# Substitutions in a minibinder against a Methylosinus DUF2293 protein

The target, a DUF2293 domain-containing protein from Methylosinus, or possibly one domain of it: MADSTNLRSTDRSRFKIPQVLKHMRLHHPNCPSKHRGAIVARVAGRAWIEANIGKAVGITMDCYVRHTLTEYEGLLASGMNRDVARKMVKSKVDETIASWAPAPAS

The starting design, a 94-residue minibinder: DDDDASSAEIRRLFEDAMSFARDQYAAAGDDRRAARRAFVDAVEATDGLANAADSPRDRRFIRRRGQRFKESFGSFFEEFRSMSDEQRDDLIDP

The two are predicted to dock like this:
């Protein structure tokens, strides 16, 4: 029987919903439940290449926030260059994600 | 057991995703760009949860109901179906 543990033939990672939820609760506990659900769904529903769970969640949150919670797509529709539009909204994306982190202890 | 808890959790996430997309769509009003974003969010969430489901029963439930939900967006759904993979990628993460 052929060895079915060849990692190169199954070189994509998937993260289970409970696993992603635990990560979100630990690192991003103040993410509103609607956004958390959407982010978890996108992370768990995608096969990831060369990404641990922290990277997968980080990439997904960044993309989700940029497209859903900023004016990014409106800037693109007005003709703005993609890289410029990403820079225009970056502080809002970072601030939004940071607002989901645990409250400062002191 | 864990499969039952996971099933309830996936279905709850699915209902929440549809509710969120529906709310975004309603809030868009005449803003066609915002309405299209609501549709894209619906596609990503429902397809993602279907792919994440371990149970064949849950996958069928989510795919079937998700498909009908996506179709309820009318022309946005038809437009999306006609897109190339590159066009879809640009729409989802431009």
């Amino acid at each position: 029987m052929a060895d079915s543990t060849n990692l190169r033939s199954t070189d994509r990672s998937r993260f289970k919903i409970p696993q992603v939820l635990k990560h979100m609760r630990l690192h991003h506990p103040n993410c509103p439940s609607k956004h958390r659900g959407a982010i978890v769904a996108r992370v768990a529903g995608r096969a990831w290449i060369e990404a641990n769970i922290g990277k997968a969640v980080g990439i997904t949150m960044d993309c989700y926030v940029r497209h859903t919670l900023t004016e990014y797509e409106g800037l693109l529709a007005s003709g703005m260059n993609r890289d410029v539009a990403r820079k225009m909204v970056k502080s809002k994306v970072d601030e939004t994600i940071a607002s989901w982190a645990p409250a400062p202890a002191s | 057991d864990d499969d039952d808890a996971s099933s309830a959790e996936i279905r709850r996430l699915f209902e929440d995703a549809m509710s969120f997309a529906r709310d975004q769509y309603a809030a868009a009003g005449d803003d066609r760009r915002a309405a299209r974003r609501a549709f894209v969010d619906a596609v990503e969430a429902t397809d993602g949860l279907a792919n994440a489901a371990d149970s064949p029963r849950d996958r069928r439930f989510i795919r079937r109901r998700g498909q009908r939900f996506k179709e309820s967006f009318g022309s946005f759904f038809e437009e999306f179906r006609s897109m190339s993979d590159e066009q879809r990628d640009d729409l989802i993460d431009p």

The target site was mostly helical. It included nonpolar residues such as Ile17, Leu21, Ala44 and Leu76, polar ones such as His67 and Thr68, and charged ones such as Lys16, Arg42 and Glu73.

All structures and binding effects here were computed, and none was tested experimentally. Each variant was built on and compared with the parent sequence, the best design up to that point. The starting design could not be placed reliably on the target, so its contacts were unknown.

## Alanine 52 to glutamate

Ala52, in the binder's second helix, had no known partner. Glutamate there was predicted to reduce binding. The variant's placement was also uncertain, leaving no contacts to explain the result.

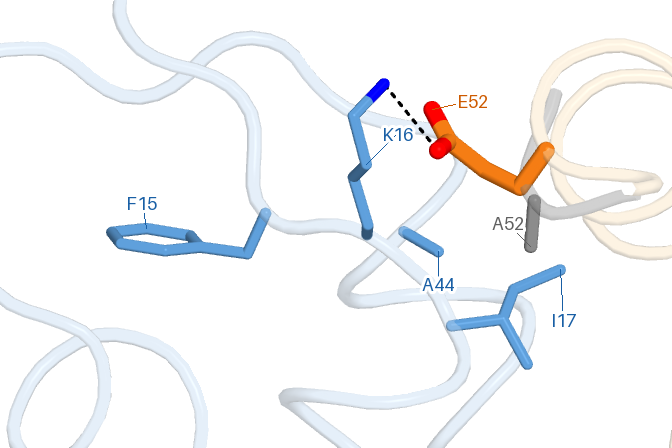
Alanine 52 (gray) to glutamate (orange), with target Phe15, Lys16, Ile17 and Ala44 (blue) and the old binder overlaid on the new pose. Only one of the repeated predictions is pictured each time, with dashes for its possible hydrogen bonds; only those that persist from model to model count as bonds in the text.

## Glutamine 24 to serine and leucine 49 to glutamate

These substitutions shortened a side chain in the binder's first helix and added a charge to its second. The predicted change in binding was a decrease. No dependable pose emerged, and neither substitution could be singled out.

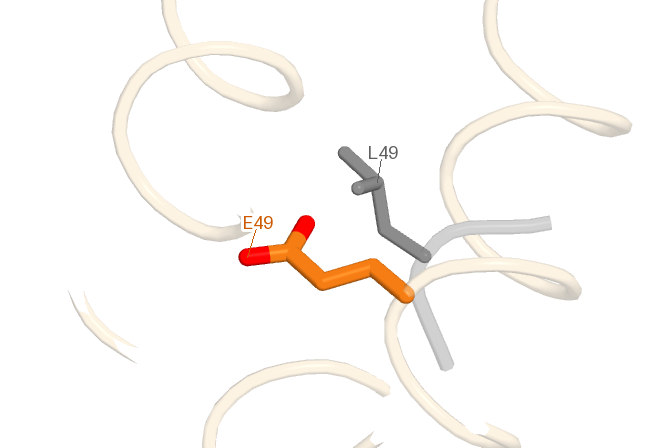
Leucine 49 to glutamate, with the old binder overlaid on the new pose and no target residue nearby.

## Glutamine 24 to isoleucine and aspartate 93 to glutamate

Binder position 24 became hydrophobic, and the acid near the C terminus grew longer. Against the target, this variant was predicted to perform worse than the parent sequence. Its contacts remained unresolved.

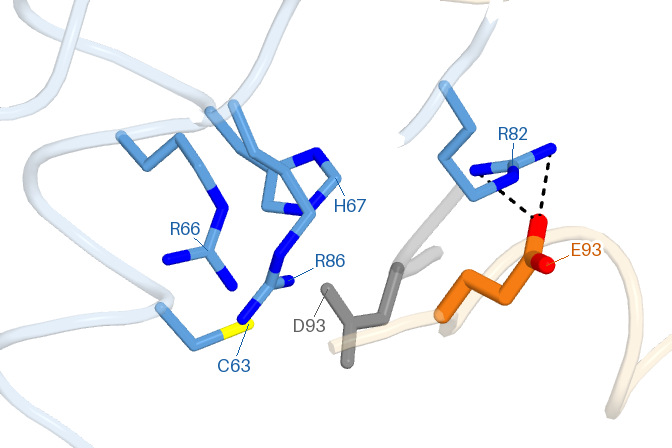
Aspartate 93 to glutamate, with target Cys63, Arg66, His67, Arg82 and Arg86.

## Arginine 37 to isoleucine

A branched hydrocarbon replaced a positive side chain in the binder's second helix. Weaker binding was computed, with no trustworthy pose to show why.

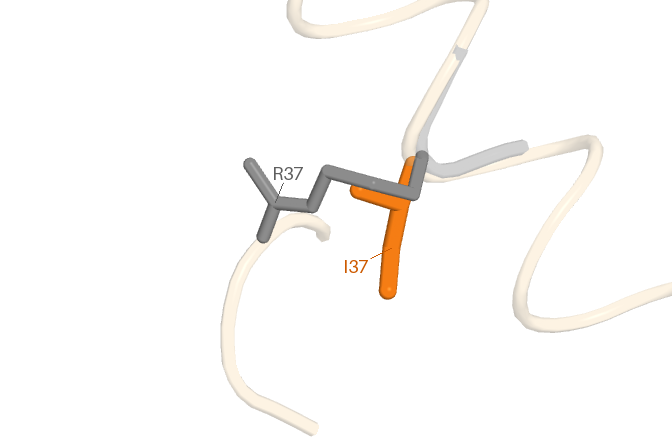
Arginine 37 to isoleucine, with the old binder overlaid on the new pose and no target residue nearby.

## Isoleucine 92 to phenylalanine

This substitution put an aromatic ring in the binder's fifth helix. The prediction was reduced binding, and the binder's placement stayed uncertain.

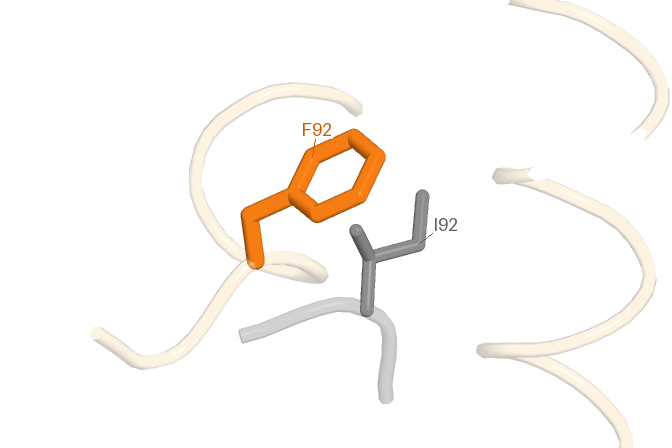
Isoleucine 92 to phenylalanine, with no target residue close enough to draw.

## Arginine 37 to asparagine and isoleucine 92 to tyrosine

Both binder positions changed together, to a neutral amide and a polar aromatic. Modeled binding decreased, again without interpretable contacts.

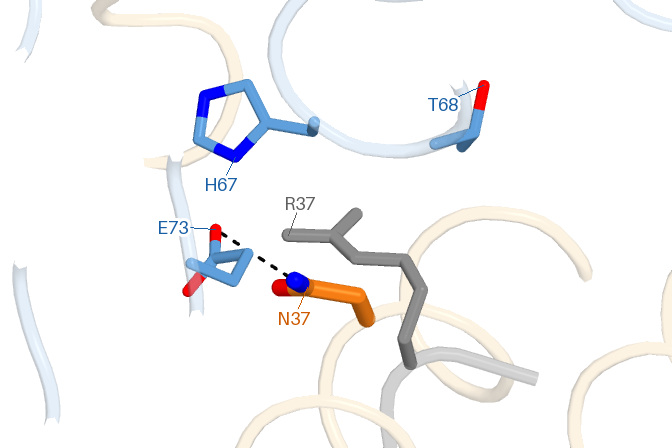
Arginine 37 to asparagine, with target His67, Thr68 and Glu73.

## Arginine 33 to aspartate and isoleucine 92 to valine

This pair reversed a charge in the binder's second helix and trimmed a side chain in its fifth. The variant was expected to perform worse than the parent sequence. Its pose was unresolved, and the starting design remained the parent.

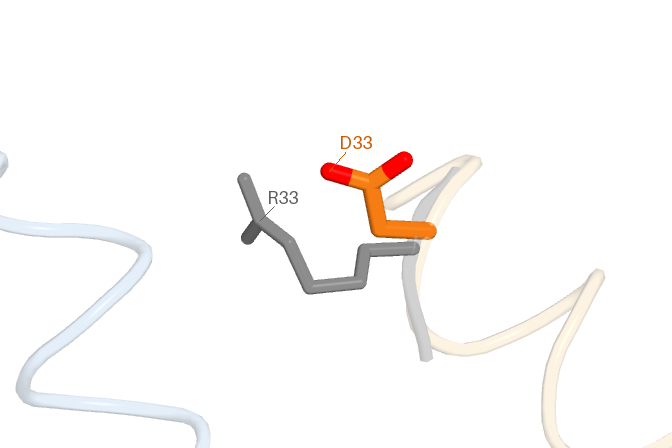
Arginine 33 to aspartate, with the old binder overlaid on the new pose and no target residue nearby.

## Glutamate 9 to leucine and arginine 12 to glutamate

Glu9 and Arg12 lay in the binder's first helix, with no established partners. Tighter binding was computed, and both substitutions were carried forward.

The binder now had a defined pose. Its Leu9 rested against target Ile17, Pro18 and Leu21, while its Glu12 made no lasting contact. Matching leucine to a nonpolar patch probably helped, although the two effects were not separated.

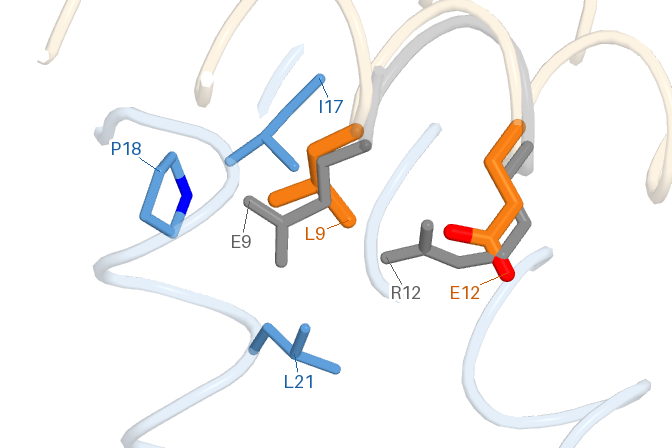
Glutamate 9 to leucine and arginine 12 to glutamate, with target Ile17, Pro18 and Leu21.

## Isoleucine 10 to leucine and arginine 33 to phenylalanine

Binder Ile10, in the first helix, lay against target Ile17, and binder Arg33 against target Ala77. The pair was predicted to enhance binding greatly and joined the parent sequence.

Leu10 only grazed target Ile17, and Phe33 kept the contact with target Ala77. An uncharged ring may suit that alanine better, but the contacts did not explain so large a gain or reveal which substitution supplied it.

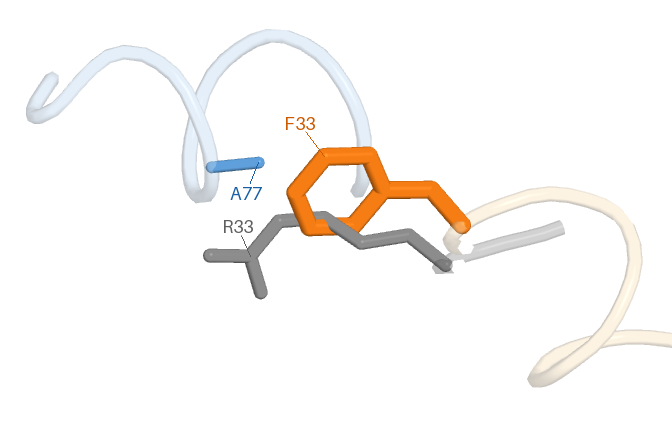
Arginine 33 to phenylalanine, with target Ala77.

## Glutamate 44 to alanine

Glu44, in the binder's second helix, packed against target Arg42 and formed a salt bridge with it. With alanine, the predicted change was a large decrease in binding.

Binder Ala44 still touched the arginine but could not pair with its charge, the likely cause. Binder Pro94 also lost contact with target Glu73.

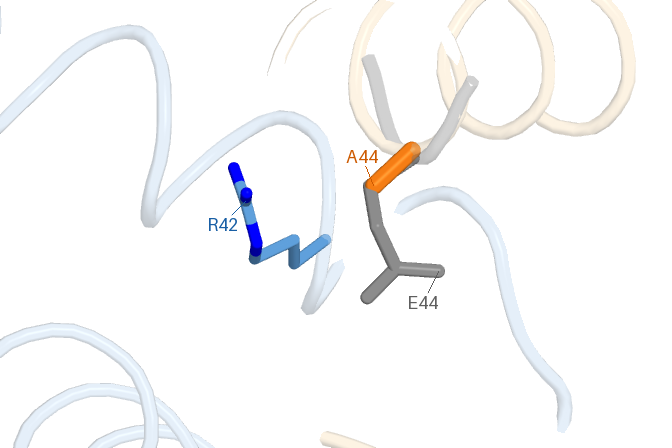
Glutamate 44 to alanine, with target Arg42.

## Glutamate 44 to valine and proline 94 to serine

Binder Glu44 paired with target Arg42, while the terminal Pro94 sat against target His67, Glu73 and Leu76, its backbone hydrogen-bonded to Tyr72. This variant was predicted to perform far worse than the parent sequence.

Val44 kept the packing without the salt bridge. Ser94 kept the backbone bond but traded proline's contacts for packing and a hydrogen bond with target Arg82. Binder Asp93 lost its hydrogen bond to target His67. Either substitution could have been costly.

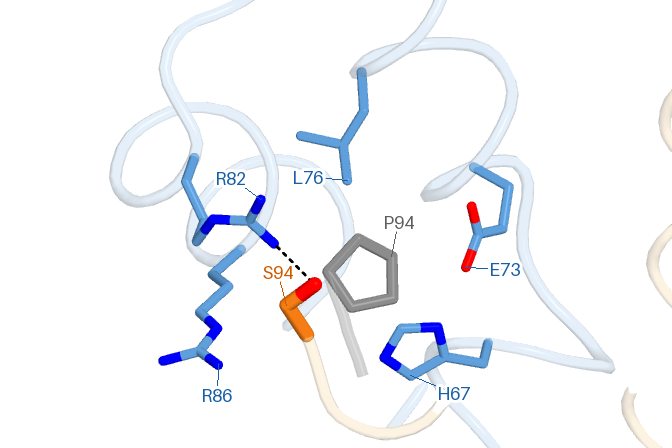
Proline 94 to serine, with target His67, Glu73, Leu76, Arg82 and Arg86.

## Isoleucine 92 to valine

Binder Ile92 only brushed target His67. Weaker binding was computed for valine. It made marginal contact with target His67 and Glu73, which offered no clear explanation.

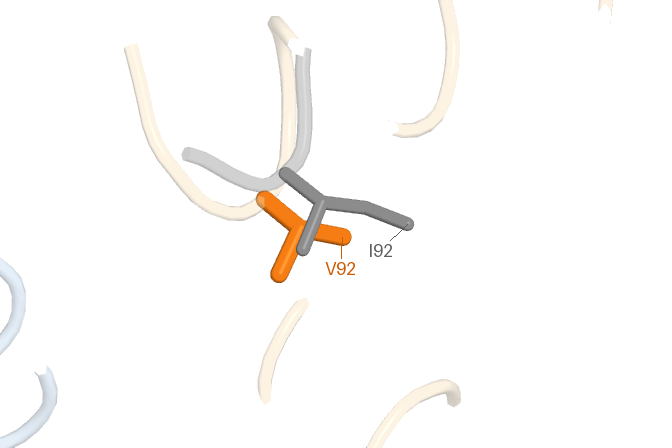
Isoleucine 92 to valine, with no target residue close enough to draw.

## Alanine 52 to tryptophan

Binder Ala52 nestled against target Ile17 and Ala44. Tryptophan was predicted to reduce binding sharply. The pose became uncertain, plausibly because the bulky ring could not fit where a methyl group had.

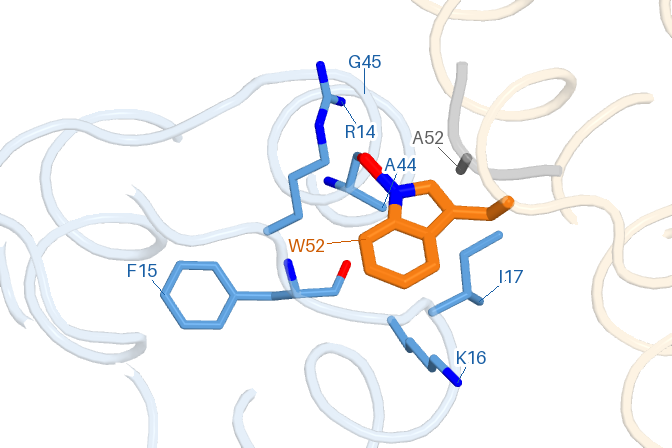
Alanine 52 to tryptophan, with target Arg14, Phe15, Lys16, Ile17, Ala44 and Gly45.

## Arginine 37 to tyrosine and aspartate 93 to methionine

Both original binder residues hydrogen-bonded to target His67. Arg37 also packed against that histidine and formed a salt bridge with target Glu73. Modeled binding showed a large decrease. No reliable pose survived, perhaps because this polar network was disrupted, though neither substitution was isolated.

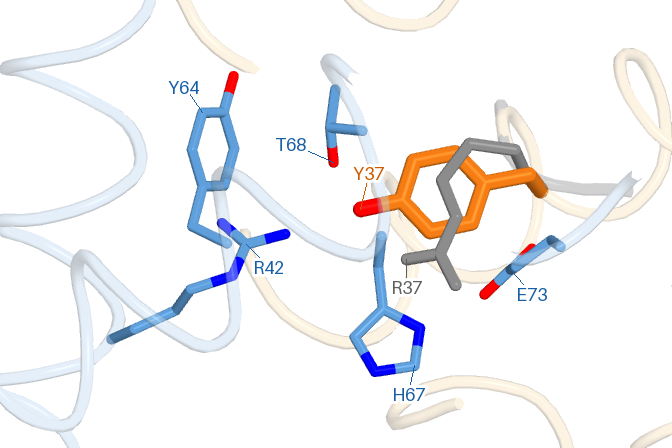
Arginine 37 to tyrosine, overlaid on the earlier design's pose, with target Arg42, Tyr64, His67, Thr68 and Glu73.

## Arginine 37 to proline

Here binder Arg37, the partner of target His67 and Glu73, changed alone. The variant was expected to perform far worse than the parent sequence, and its placement was unresolved. Proline removed the charge and may also have distorted the helix.

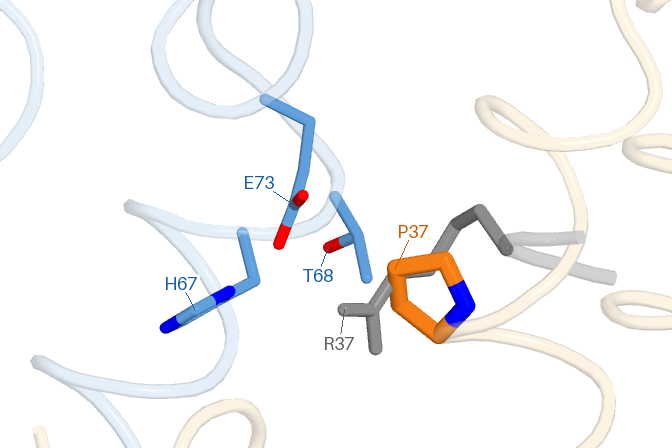
Arginine 37 to proline, with target His67, Thr68 and Glu73.

## Leucine 9 to aspartate

Binder Leu9 covered target Ile17, Pro18 and Leu21. Much weaker binding was computed for aspartate.

Asp9 reached only target Leu21. Binder Arg37 lost its contacts with target His67, and binder Pro94 its bond to target Tyr72. New packing of binder Leu13 against target Gly37 and binder Phe33 against target Glu73 did not compensate. A charge on the nonpolar patch probably unsettled the wider interface.

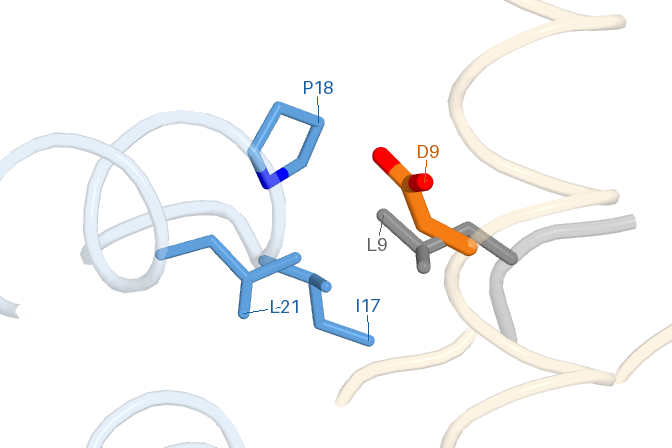
Leucine 9 to aspartate, with target Ile17, Pro18 and Leu21.

## Phenylalanine 33 to arginine and glutamate 44 to arginine

Binder Phe33 touched target Ala77, and binder Glu44 paired with target Arg42. The prediction was greatly reduced binding, with no dependable pose. Arg44 may have repelled target Arg42, but restoring arginine at binder position 33 could also have contributed.

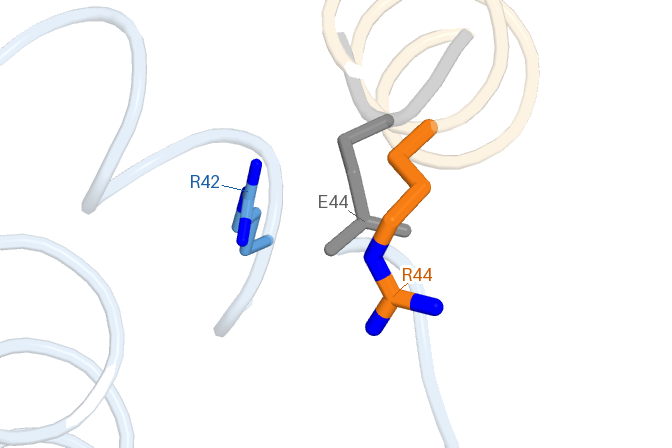
Glutamate 44 to arginine, with target Arg42.

## Aspartate 41 to asparagine

Asp41, in the binder's second helix, formed a salt bridge with target Arg42. The predicted change was an increase in binding, and asparagine was kept.

Asn41 hydrogen-bonded to target Arg42 and Thr68. Binder Phe20 gained contact with that threonine, while binder Arg37 lost its hydrogen bond to target His67. An amide can both donate and accept hydrogen bonds, and linking two target residues may have outweighed the lost salt bridge.

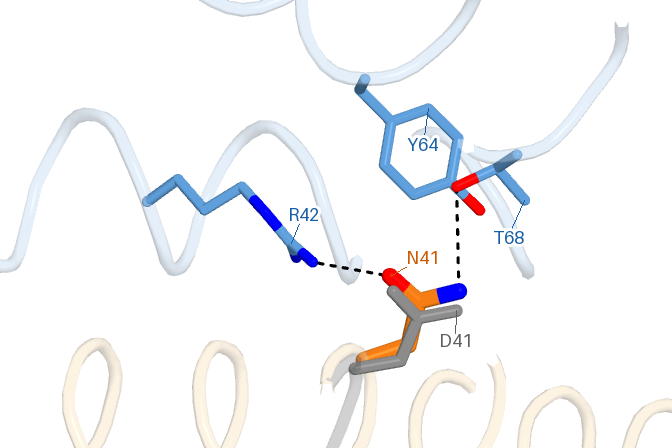
Aspartate 41 to asparagine, with target Arg42, Tyr64 and Thr68.

## The resulting design and the target's preferences

The best design overall: DDDDASSALLRELFEDAMSFARDQYAAAGDDRFAARRAFVNAVEATDGLANAADSPRDRRFIRRRGQRFKESFGSFFEEFRSMSDEQRDDLIDP

It carried Leu9, Leu10, Glu12, Phe33 and Asn41, had a confidently modeled interface, and was predicted to bind far better than the start.

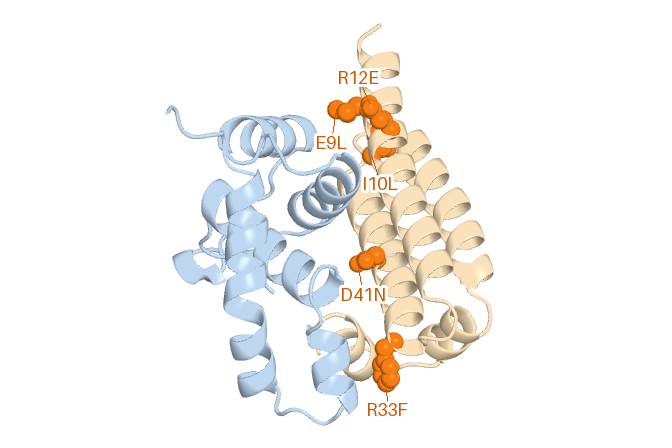
The final complex, with the target pale blue, the binder pale orange and side chains differing from the start as orange spheres.

The predictions favored nonpolar side chains around target Ile17: leucine at binder position 9, accompanied by Leu13 and a small Ala52. Further packing joined binder Phe20 to target Lys34, His35 and Thr68, binder Phe33 to target Ala77, and binder Leu49 to target Ala41. Binder Asn51 bonded to the backbone of target Gly45, and binder Asp54 paired with target Lys16, though neither was varied.

Near target Arg42, the predictions favored an amide at binder position 41 and glutamate at 44, although the final model showed Glu44 packing without its earlier salt bridge. Around target His67 and Glu73, they favored keeping binder Arg37 and the terminal Asp93 and Pro94, the latter two changed only alongside other substitutions.

They disfavored an acid at binder position 9, bulk at 52, loss of glutamate at 44, and every tested replacement of Arg37 or Ile92.